# Redesigning a helical minibinder against a CopG/Arc/MetJ regulator

The target is a bacterial transcriptional regulator containing the CopG/Arc/MetJ DNA-binding domain: MVKAGETEKITINLGFVDLGQIDLLVQEGFYSNRTDFIRTAIRNQLAIHAKTIEQTVARKTLVLGLQHYTRQDLEAVRATGQKLQIKVLGLAIVADDVSPELALATIDSLVVLGAFRASAEVKAALADRIH

The starting binder is a three-helix protein of 94 residues: SREDEELIRFLRSLQAQFRRFRRQVLDYIERHGGDIIEDMLDFNTALYAALSAFLSRNERRLSEEAKRLIRELMEEIMEFIRELERRRAEARRQ

The two are predicted to dock like this:
């Protein structure tokens, strides 16, 4: 067991473009160095996803995936009279052809560990349903 | 132990889920272009780091099979990160 205050080294490879963008942020004063950026990004992602990470460690109902909802998909959901409870580790996408009204009619909640991509209007409409 | 067996089943399930996820992401990029690549690099980098930290924190408590599965999954994630970087480079040249 690692004692309090100890750190352990991890090794990851980052592409030249990503490193260049990190270096620009360091140059502009947003971060002290590359390590500061990387540790901050990891800490932010861990904080955002703390509940899902705990579930992963607890070996429960984690679903890793990409979920992509087009207008056609959500129209089919609306026709059933039911609403989606979206739970995903990875990526959830609401396509650009989905109106805010259709999204509200078909999506009851979102728990997304990773990225949620949608139009600004759909994100605004769903803001109170994102957990 | 029973806890170890549950963890091993979870790790095997997670590996299978990751392989499906990788295919889904690559298929999405092929059909819709690479607009999700940056998000997927961020997510997969965080996933790799979380598994690395879990392995390091728990190394003395984990069975050899659990450690092997975690390391195997980490290698698969790193390979996927490299693939995403390659596709990003191709997209920027086009």
């Amino acid at each position: 067991m690692v004692k309090a205050g100890e750190t352990e080294k991890i090794t990851i490879n980052l592409g030249f473009v990503d490193l260049g963008q990190i270096d620009l942020l360091v140059q502009e004063g947003f971060y002290s160095n590359r390590t500061d950026f990387i540790r901050t990004a990891i800490r932010n992602q861990l904080a955002i996803h703390a509940k899902t990470i705990e579930q992963t460690v607890a070996r429960k109902t984690l679903v890793l995936g990409l979920q992509h909802y087009t207008r056609q998909d959500l129209e089919a959901v609306r026709a059933t009279g039911q609403k989606l409870q979206i739970k995903v580790l990875g990526l959830a996408i609401v396509a650009d052809d989905v109106s805010p009204e259709l999204a509200l009619a078909t999506i009851d909640s979102l728990v997304v560990l990773g990225a949620f991509r949608a139009s600004a209007e759909v994100k605004a409409a769903l803001a109170d349903r994102i957990h | 132990s029973r806890e170890d067996e549950e963890l091993i089943r979870f790790l095997r399930s997670l590996q299978a889920q990751f392989r499906r996820f990788r295919r889904q992401v690559l298929d999405y990029i092929e059909r819709h272009g690479g607009d999700i690549i940056e998000d997927m690099l961020d997510f997969n980098t965080a996933l790799y780091a979380a598994l690395s930290a879990f392995l390091s924190r728990n190394e003395r408590r984990l069975s050899e099979e659990a450690k092997r599965l975690i390391r195997e999954l980490m290698e698969e994630i790193m390979e996927f990160i490299r693939e995403l970087e390659r596709r990003r480079a191709e997209a920027r040249r086009q």

The site centers on the target's strands, where L64, L66, L89, L91 and I93 form a hydrophobic surface. Binder F18, F21 and Y28 on helix 1, with I36, M40 and F43 on helix 2, cover this surface. Binder Q17, R20 and Q24 hydrogen-bond to the strand backbone, while binder D35 and D39 form salt bridges with target R117.

All structures and outcomes here are computational predictions, evaluated at the interface, and none is measured. Each mutant is made from and compared with the current lead, the best binder so far.

## Mutant 1

With R12->K in helix 1, F54->L and S56->A in helix 2, and R82->E in helix 3, predicted binding is reduced. Of the original residues, only F54 has a steady partner, target V57, and the mutant cannot be placed reliably on the target. The smaller leucine may fit differently, but the contacts do not reveal which substitution is responsible. The starting binder remains the current lead.

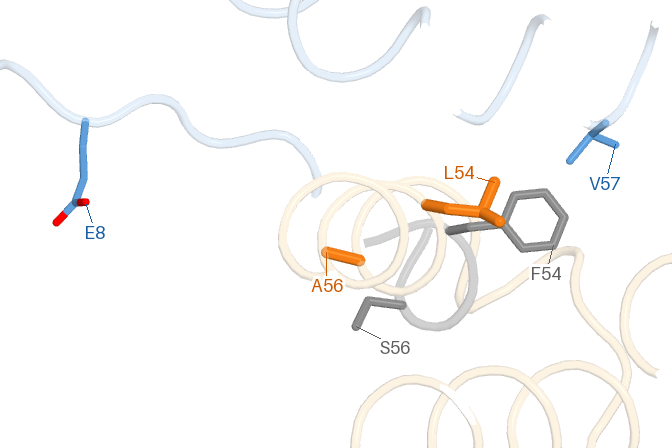
F54->L and S56->A with target E8 and V57, showing old side chains in gray, new ones in orange and target residues in blue. These views use one predicted model apiece and draw its polar contacts as dashes; the text follows the consensus of the predictions, so the two can differ.

## Mutant 2

Q15->R, D35->G and A49->I leave predicted binding essentially unchanged, and none is kept. The larger isoleucine on helix 2 reaches target I42 and L46, where alanine has no steady contact. Loop position 35 trades its salt bridge with target R117 for a backbone hydrogen bond, binder H32 loses target H68, and position 15 stays unengaged. The gains and losses may cancel.

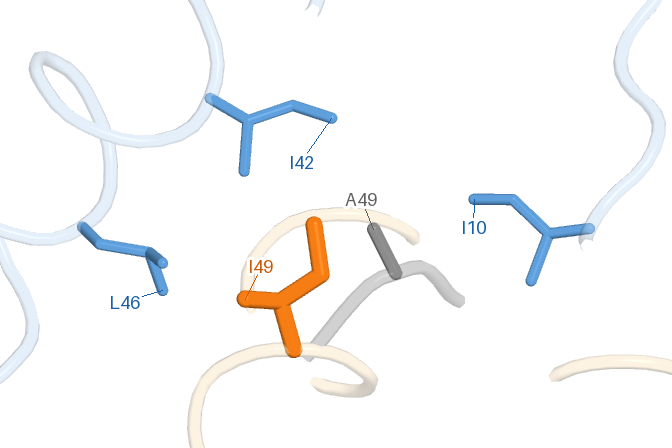
A49->I with target I10, I42 and L46.

## Mutant 3

F10->H, D35->A and A53->G are predicted to boost binding, and this mutant becomes the current lead. The binder shifts on the target: position 10 in helix 1 moves from target R59 to K60, and binder Q17 gains target V63. Alanine 35 only grazes target R117, so the salt bridge from this position appears dispensable. Position 53 has no steady partner in either form. The more polar histidine may suit the basic edge of the site, although its effect is not isolated.

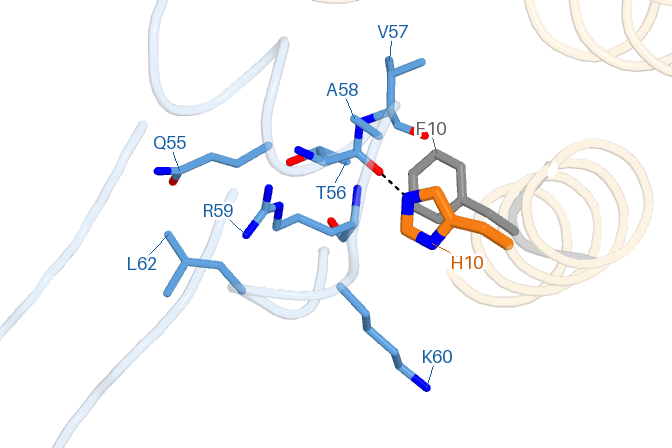
F10->H beside target residues including V57, R59 and K60.

## Mutant 4

After F54->L, R71->E and E79->D, predicted binding is about the same. In the current lead, F54 no longer holds a steady contact, whereas leucine there makes a backbone hydrogen bond to target E54. The two helix 3 positions remain unengaged. The added bond brings no evident net benefit, and the substitutions are set aside.

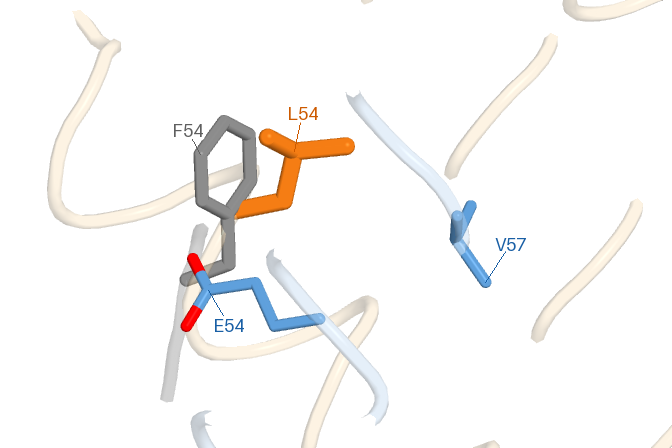
F54->L with target E54 and V57.

## Mutant 5

H10->F, F21->N and V25->Q, all in helix 1, are predicted to diminish binding greatly. In the current lead, H10 touches target K60, F21 lies over target L64 and G65, and V25 meets target L66. The mutant has no dependable bound arrangement and is dropped. Since the starting binder accommodates F10, the likelier difficulty is placing two polar amides against a hydrophobic strand.

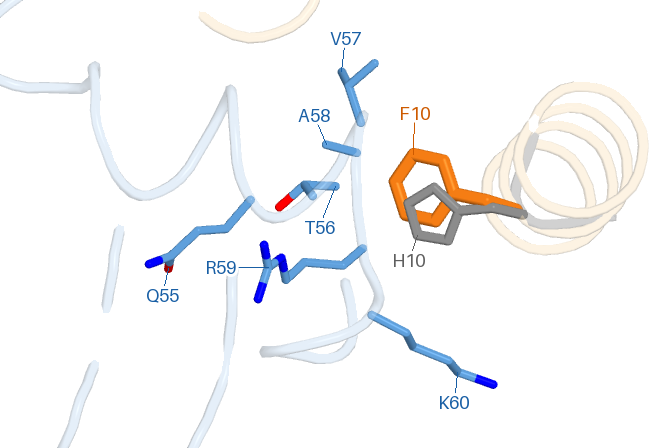
H10->F, overlaid on the parent's pose, with target Q55 through K60.

## Mutant 6

Combining H32->Y, L41->I, A49->L and F54->L improves predicted binding, and all four are carried forward. Tyrosine 32 rests against target H68, which histidine only brushes. On helix 2, L49 now meets target L46 and L54 meets target E54, while position 41 stays unengaged. Binder F21 loses target G90. Added packing around the rim plausibly outweighs that loss, but no single substitution can take the credit.

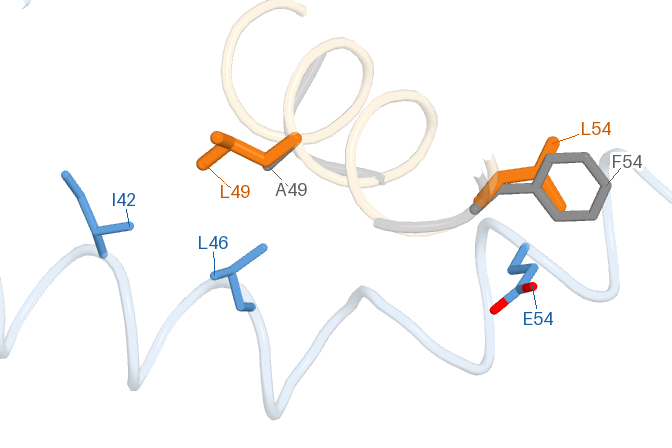
F54->L and A49->L with target I42, L46 and E54, the parent overlaid on the mutant's pose.

## Mutant 7

With Q17->V, F18->V, Q24->I and A50->R, predicted binding is sharply reduced, and the current lead stands. Binder Q17 and Q24 hydrogen-bond to the backbone of target L64 and L66, respectively, which valine and isoleucine side chains cannot do. The mutant also shrinks the side chain covering target L64 and puts a long, charged arginine where alanine meets target I53. Any of these could explain why no credible complex emerges.

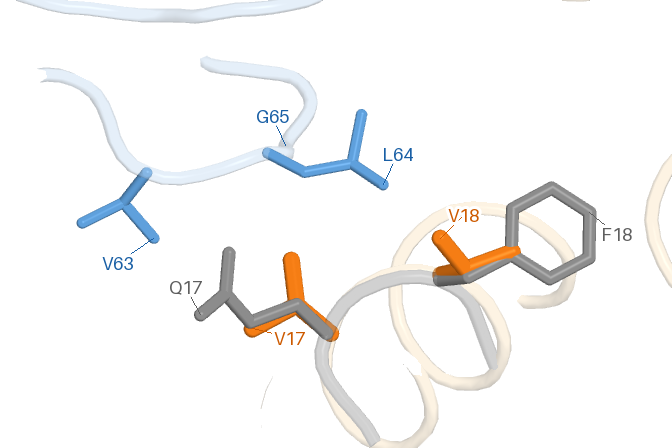
Q17->V and F18->V, overlaid on the parent's pose, with target V63, L64 and G65.

## Mutant 8

D39->N, A50->I and E85->R are predicted to diminish binding strongly and are discarded. Asparagine 39 still touches target A115, but a neutral hydrogen bond replaces the salt bridge to target R117. Isoleucine 50 keeps target I53, and position 85 has no steady partner. Elsewhere, binder H10 loses target V57 and K60, and binder L54 loses target E54. The missing charge pair may matter, and extra bulk at position 50 may pry this end of the interface apart.

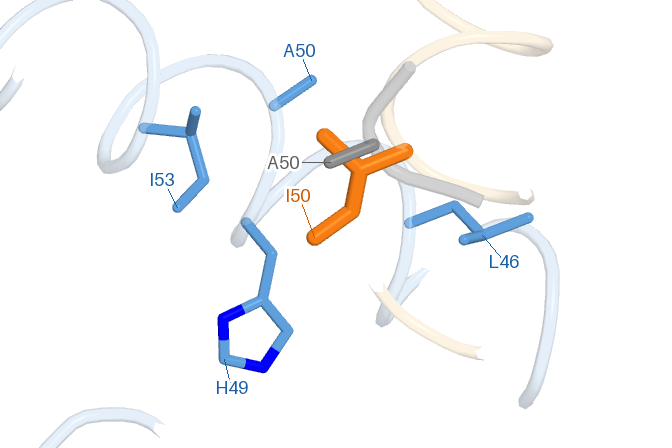
A50->I with target L46, H49, A50 and I53.

## Mutant 9

E59->P in a loop, with R71->E and E79->D in helix 3, improves predicted binding and supplies the next current lead. None of these positions steadily touches the target before or after, so contacts do not explain the gain. Proline restricts backbone motion and may stiffen the loop. The helix 3 pair also appears in mutant 4, but that different background prevents assigning the gain to proline.

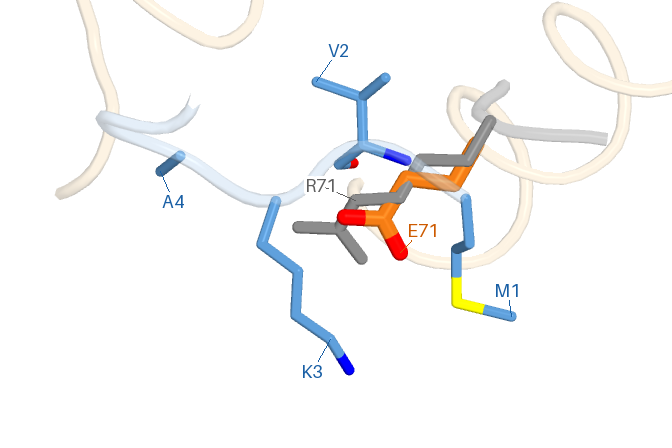
R71->E with target M1, V2, K3 and A4.

## Mutant 10

When H10->Y, Y28->F and E71->R are introduced, predicted binding is reduced, so the current lead stays. H10 hydrogen-bonds to the backbone of target V57 and leans on target K60, but the binder shifts and tyrosine holds neither contact. Phenylalanine 28 preserves the packing against target L66, H68 and I93, and position 71 remains unengaged. The loss at position 10 is the most visible change, though not necessarily the cause.

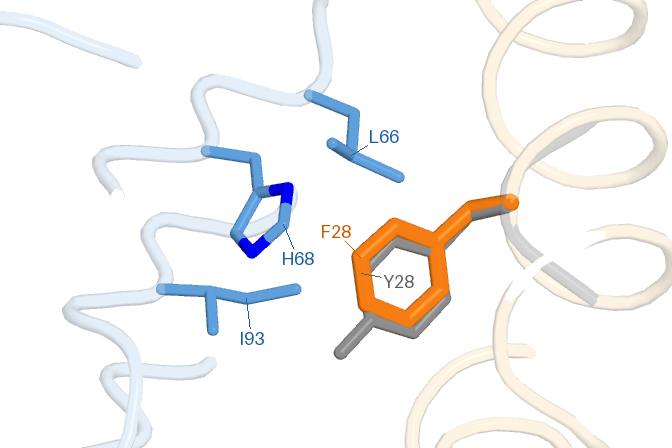
Y28->F with target L66, H68 and I93, the parent overlaid on the mutant's pose.

## Mutant 11

Y32->H, R60->E and E71->R are predicted to diminish binding and are not adopted. Either ring at position 32 touches target H68, and neither loop position 60 nor helix position 71 has a steady partner. The smaller histidine may bury less surface, or the redistributed charges may matter, but the contacts alone offer no explanation.

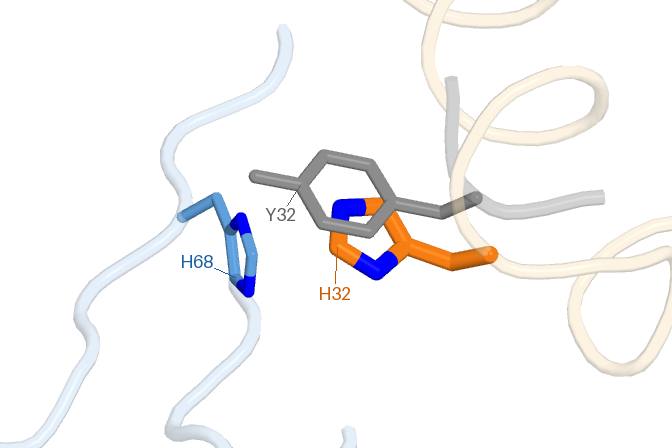
Y32->H with target H68.

## Mutant 12

F18->E, F43->V and M78->L leave predicted binding greatly reduced, and the current lead is retained. Binder F43 projects from helix 2 onto target L64, L89, G90 and G114, while F18 also covers target L64. M78 has no steady contact. The mutant finds no reliable placement, plausibly because valine cannot fill the room above the target's glycines and glutamate brings charge to a nonpolar patch.

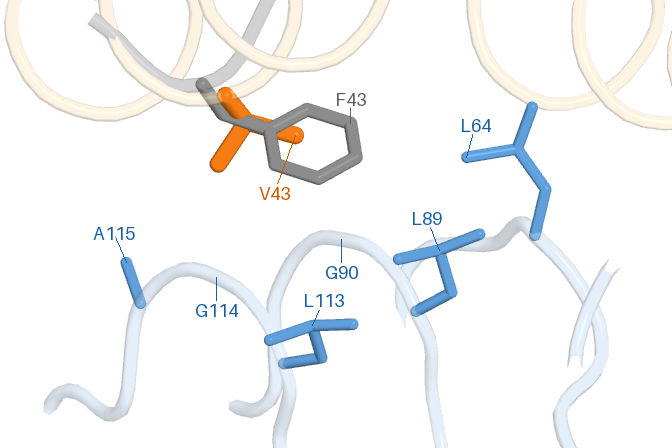
F43->V, overlaid on the parent's pose, with target residues including L64, L89, G90 and G114.

## Mutant 13

Together, Q17->K, F21->S, Y28->T and P59->I are predicted to diminish binding severely, and none is carried forward. In the current lead, Q17, F21 and Y28 follow the target from V63 to H68, with Y28 also reaching target I93, while P59 has no steady partner. The mutant's position is uncertain. Exchanging two broad rings for small polar side chains probably removes much of the packing along helix 1.

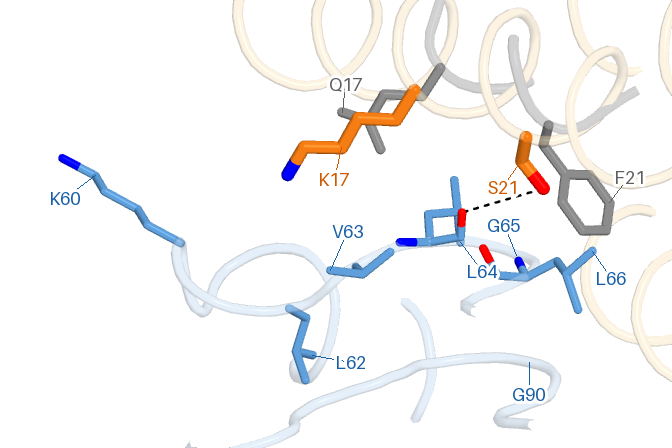
F21->S and Q17->K with target residues including V63, L64, G65 and G90.

## Mutant 14

With H10->Y, F43->Y and L47->I, predicted binding is much reduced, leaving the current lead in place. Beforehand, H10 engages target V57 and K60, F43 sits among target L64, L89, G90 and G114, and L47 only skims target L64. Afterward, no trustworthy complex is predicted. The hollow around F43 may lack room or a polar partner for a hydroxyl, although the other substitutions could contribute.

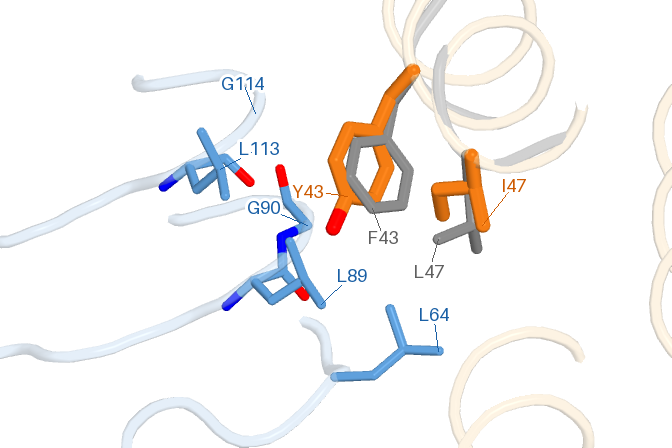
F43->Y and L47->I, overlaid on the parent's pose, with target L64, L89, G90, L113 and G114.

## Mutant 15

L7->Q in helix 1, G34->P in the following loop and A89->E in helix 3 are predicted to boost binding, making this the current lead. None has a steady target contact in either form, but the binder settles differently and its F43 gains target I53. The benefit appears indirect, perhaps arising from a stiffer loop or a more polar surface.

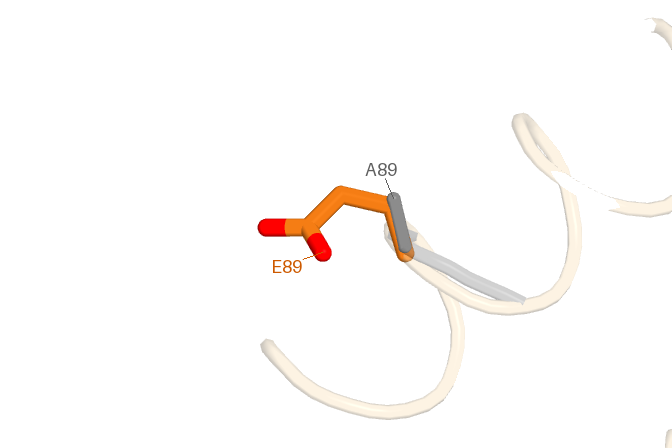
A89->E, the parent overlaid on the mutant's pose, with no target residue near enough to draw.

## Mutant 16

H10->Q, Q17->W and F21->T reduce predicted binding steeply and are rejected. The original residues form a row on helix 1: H10 against target V57 and K60, Q17 against target V63 and L64, and F21 against target L64 and G65. The mutant cannot be positioned with confidence. Bulky tryptophan may be unable to reproduce glutamine's hydrogen bond to the strand, and threonine probably covers less surface than phenylalanine.

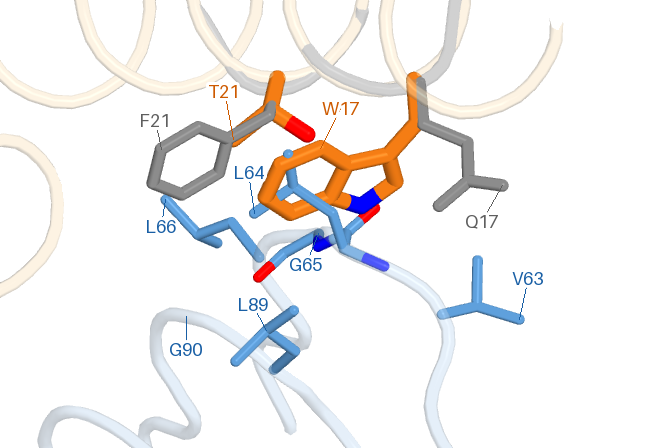
Q17->W and F21->T, overlaid on the parent's pose, with target V63 through L66, L89 and G90.

## Mutant 17

The set H10->Y, Y28->F and Y32->H is predicted to diminish binding, so the current lead holds. This time tyrosine 10 keeps both the backbone bond to target V57 and the contact with target K60, and F28 retains the partners of Y28. However, H32 scarcely reaches target H68, and binder Q17 loses target V63. Looser packing along helix 1 is a reasonable inference, with no one substitution isolated.

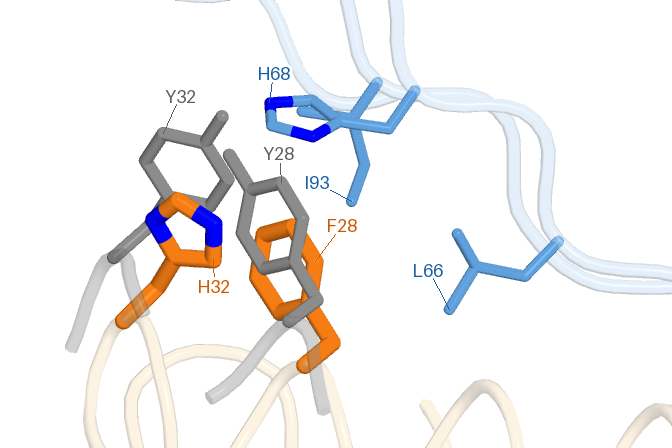
Y28->F and Y32->H with target L66, H68 and I93.

## Mutant 18

Following Y28->Q, A50->Y and L54->N, predicted binding is greatly reduced, and the mutant is not kept. Glutamine 28 retains target L66, H68 and I93, even adding a hydrogen bond to H68. Binder A50 touches target A50, I53 and E54, but tyrosine keeps only I53. Binder position 54 loses target E54, as does the salt bridge from binder R57, and binder H10 loses target K60. As in mutant 8, bulk at position 50 may wedge the helices of binder and target apart.

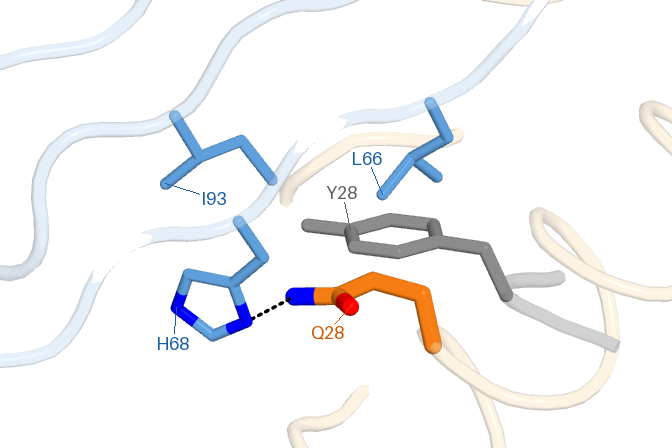
Y28->Q with target L66, H68 and I93.

## The final design

The best binder overall is mutant 15: SREDEEQIRHLRSLQAQFRRFRRQVLDYIERYGPAIIEDMIDFNTALYLALSGLLSRNPRRLSEEAKRLIEELMEEIMDFIRELERRREEARRQ

It accumulates the substitutions of mutants 3, 6, 9 and 15. Its predicted binding is greatly improved over that of the starting binder, and its interface is modelled with confidence.

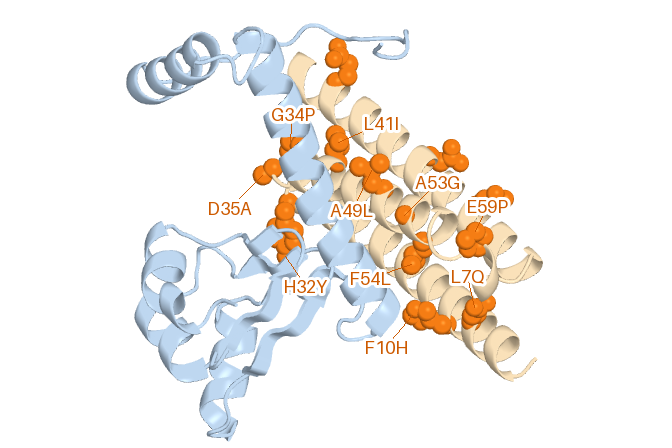
The whole final complex, with the target in pale blue, the binder in pale orange and side chains that differ from the start as orange spheres.

## What this target wants from a binder

The predictions favor a hydrophobic face over the target's strands, built from binder F18, F21, Y28 and F43 and supported by V25, I36 and M40. Alongside it, binder Q17, R20 and Q24 supply hydrogen bonds to the target backbone. Binder D39 pairs with target R117, and binder R57 with target E54.

At the rim, the favored binder has histidine at 10, tyrosine at 32, a small alanine at 50 and leucine at 54. Loop prolines at 34 and 59 accompany predicted gains without steady target contacts.

The predictions argue against shrinking the central aromatic residues or making them more polar, replacing the backbone-binding glutamines, neutralizing binder D39, enlarging binder A50 or placing tyrosine at 10. Because every mutant combines several substitutions, each of these preferences remains an inference from combinations.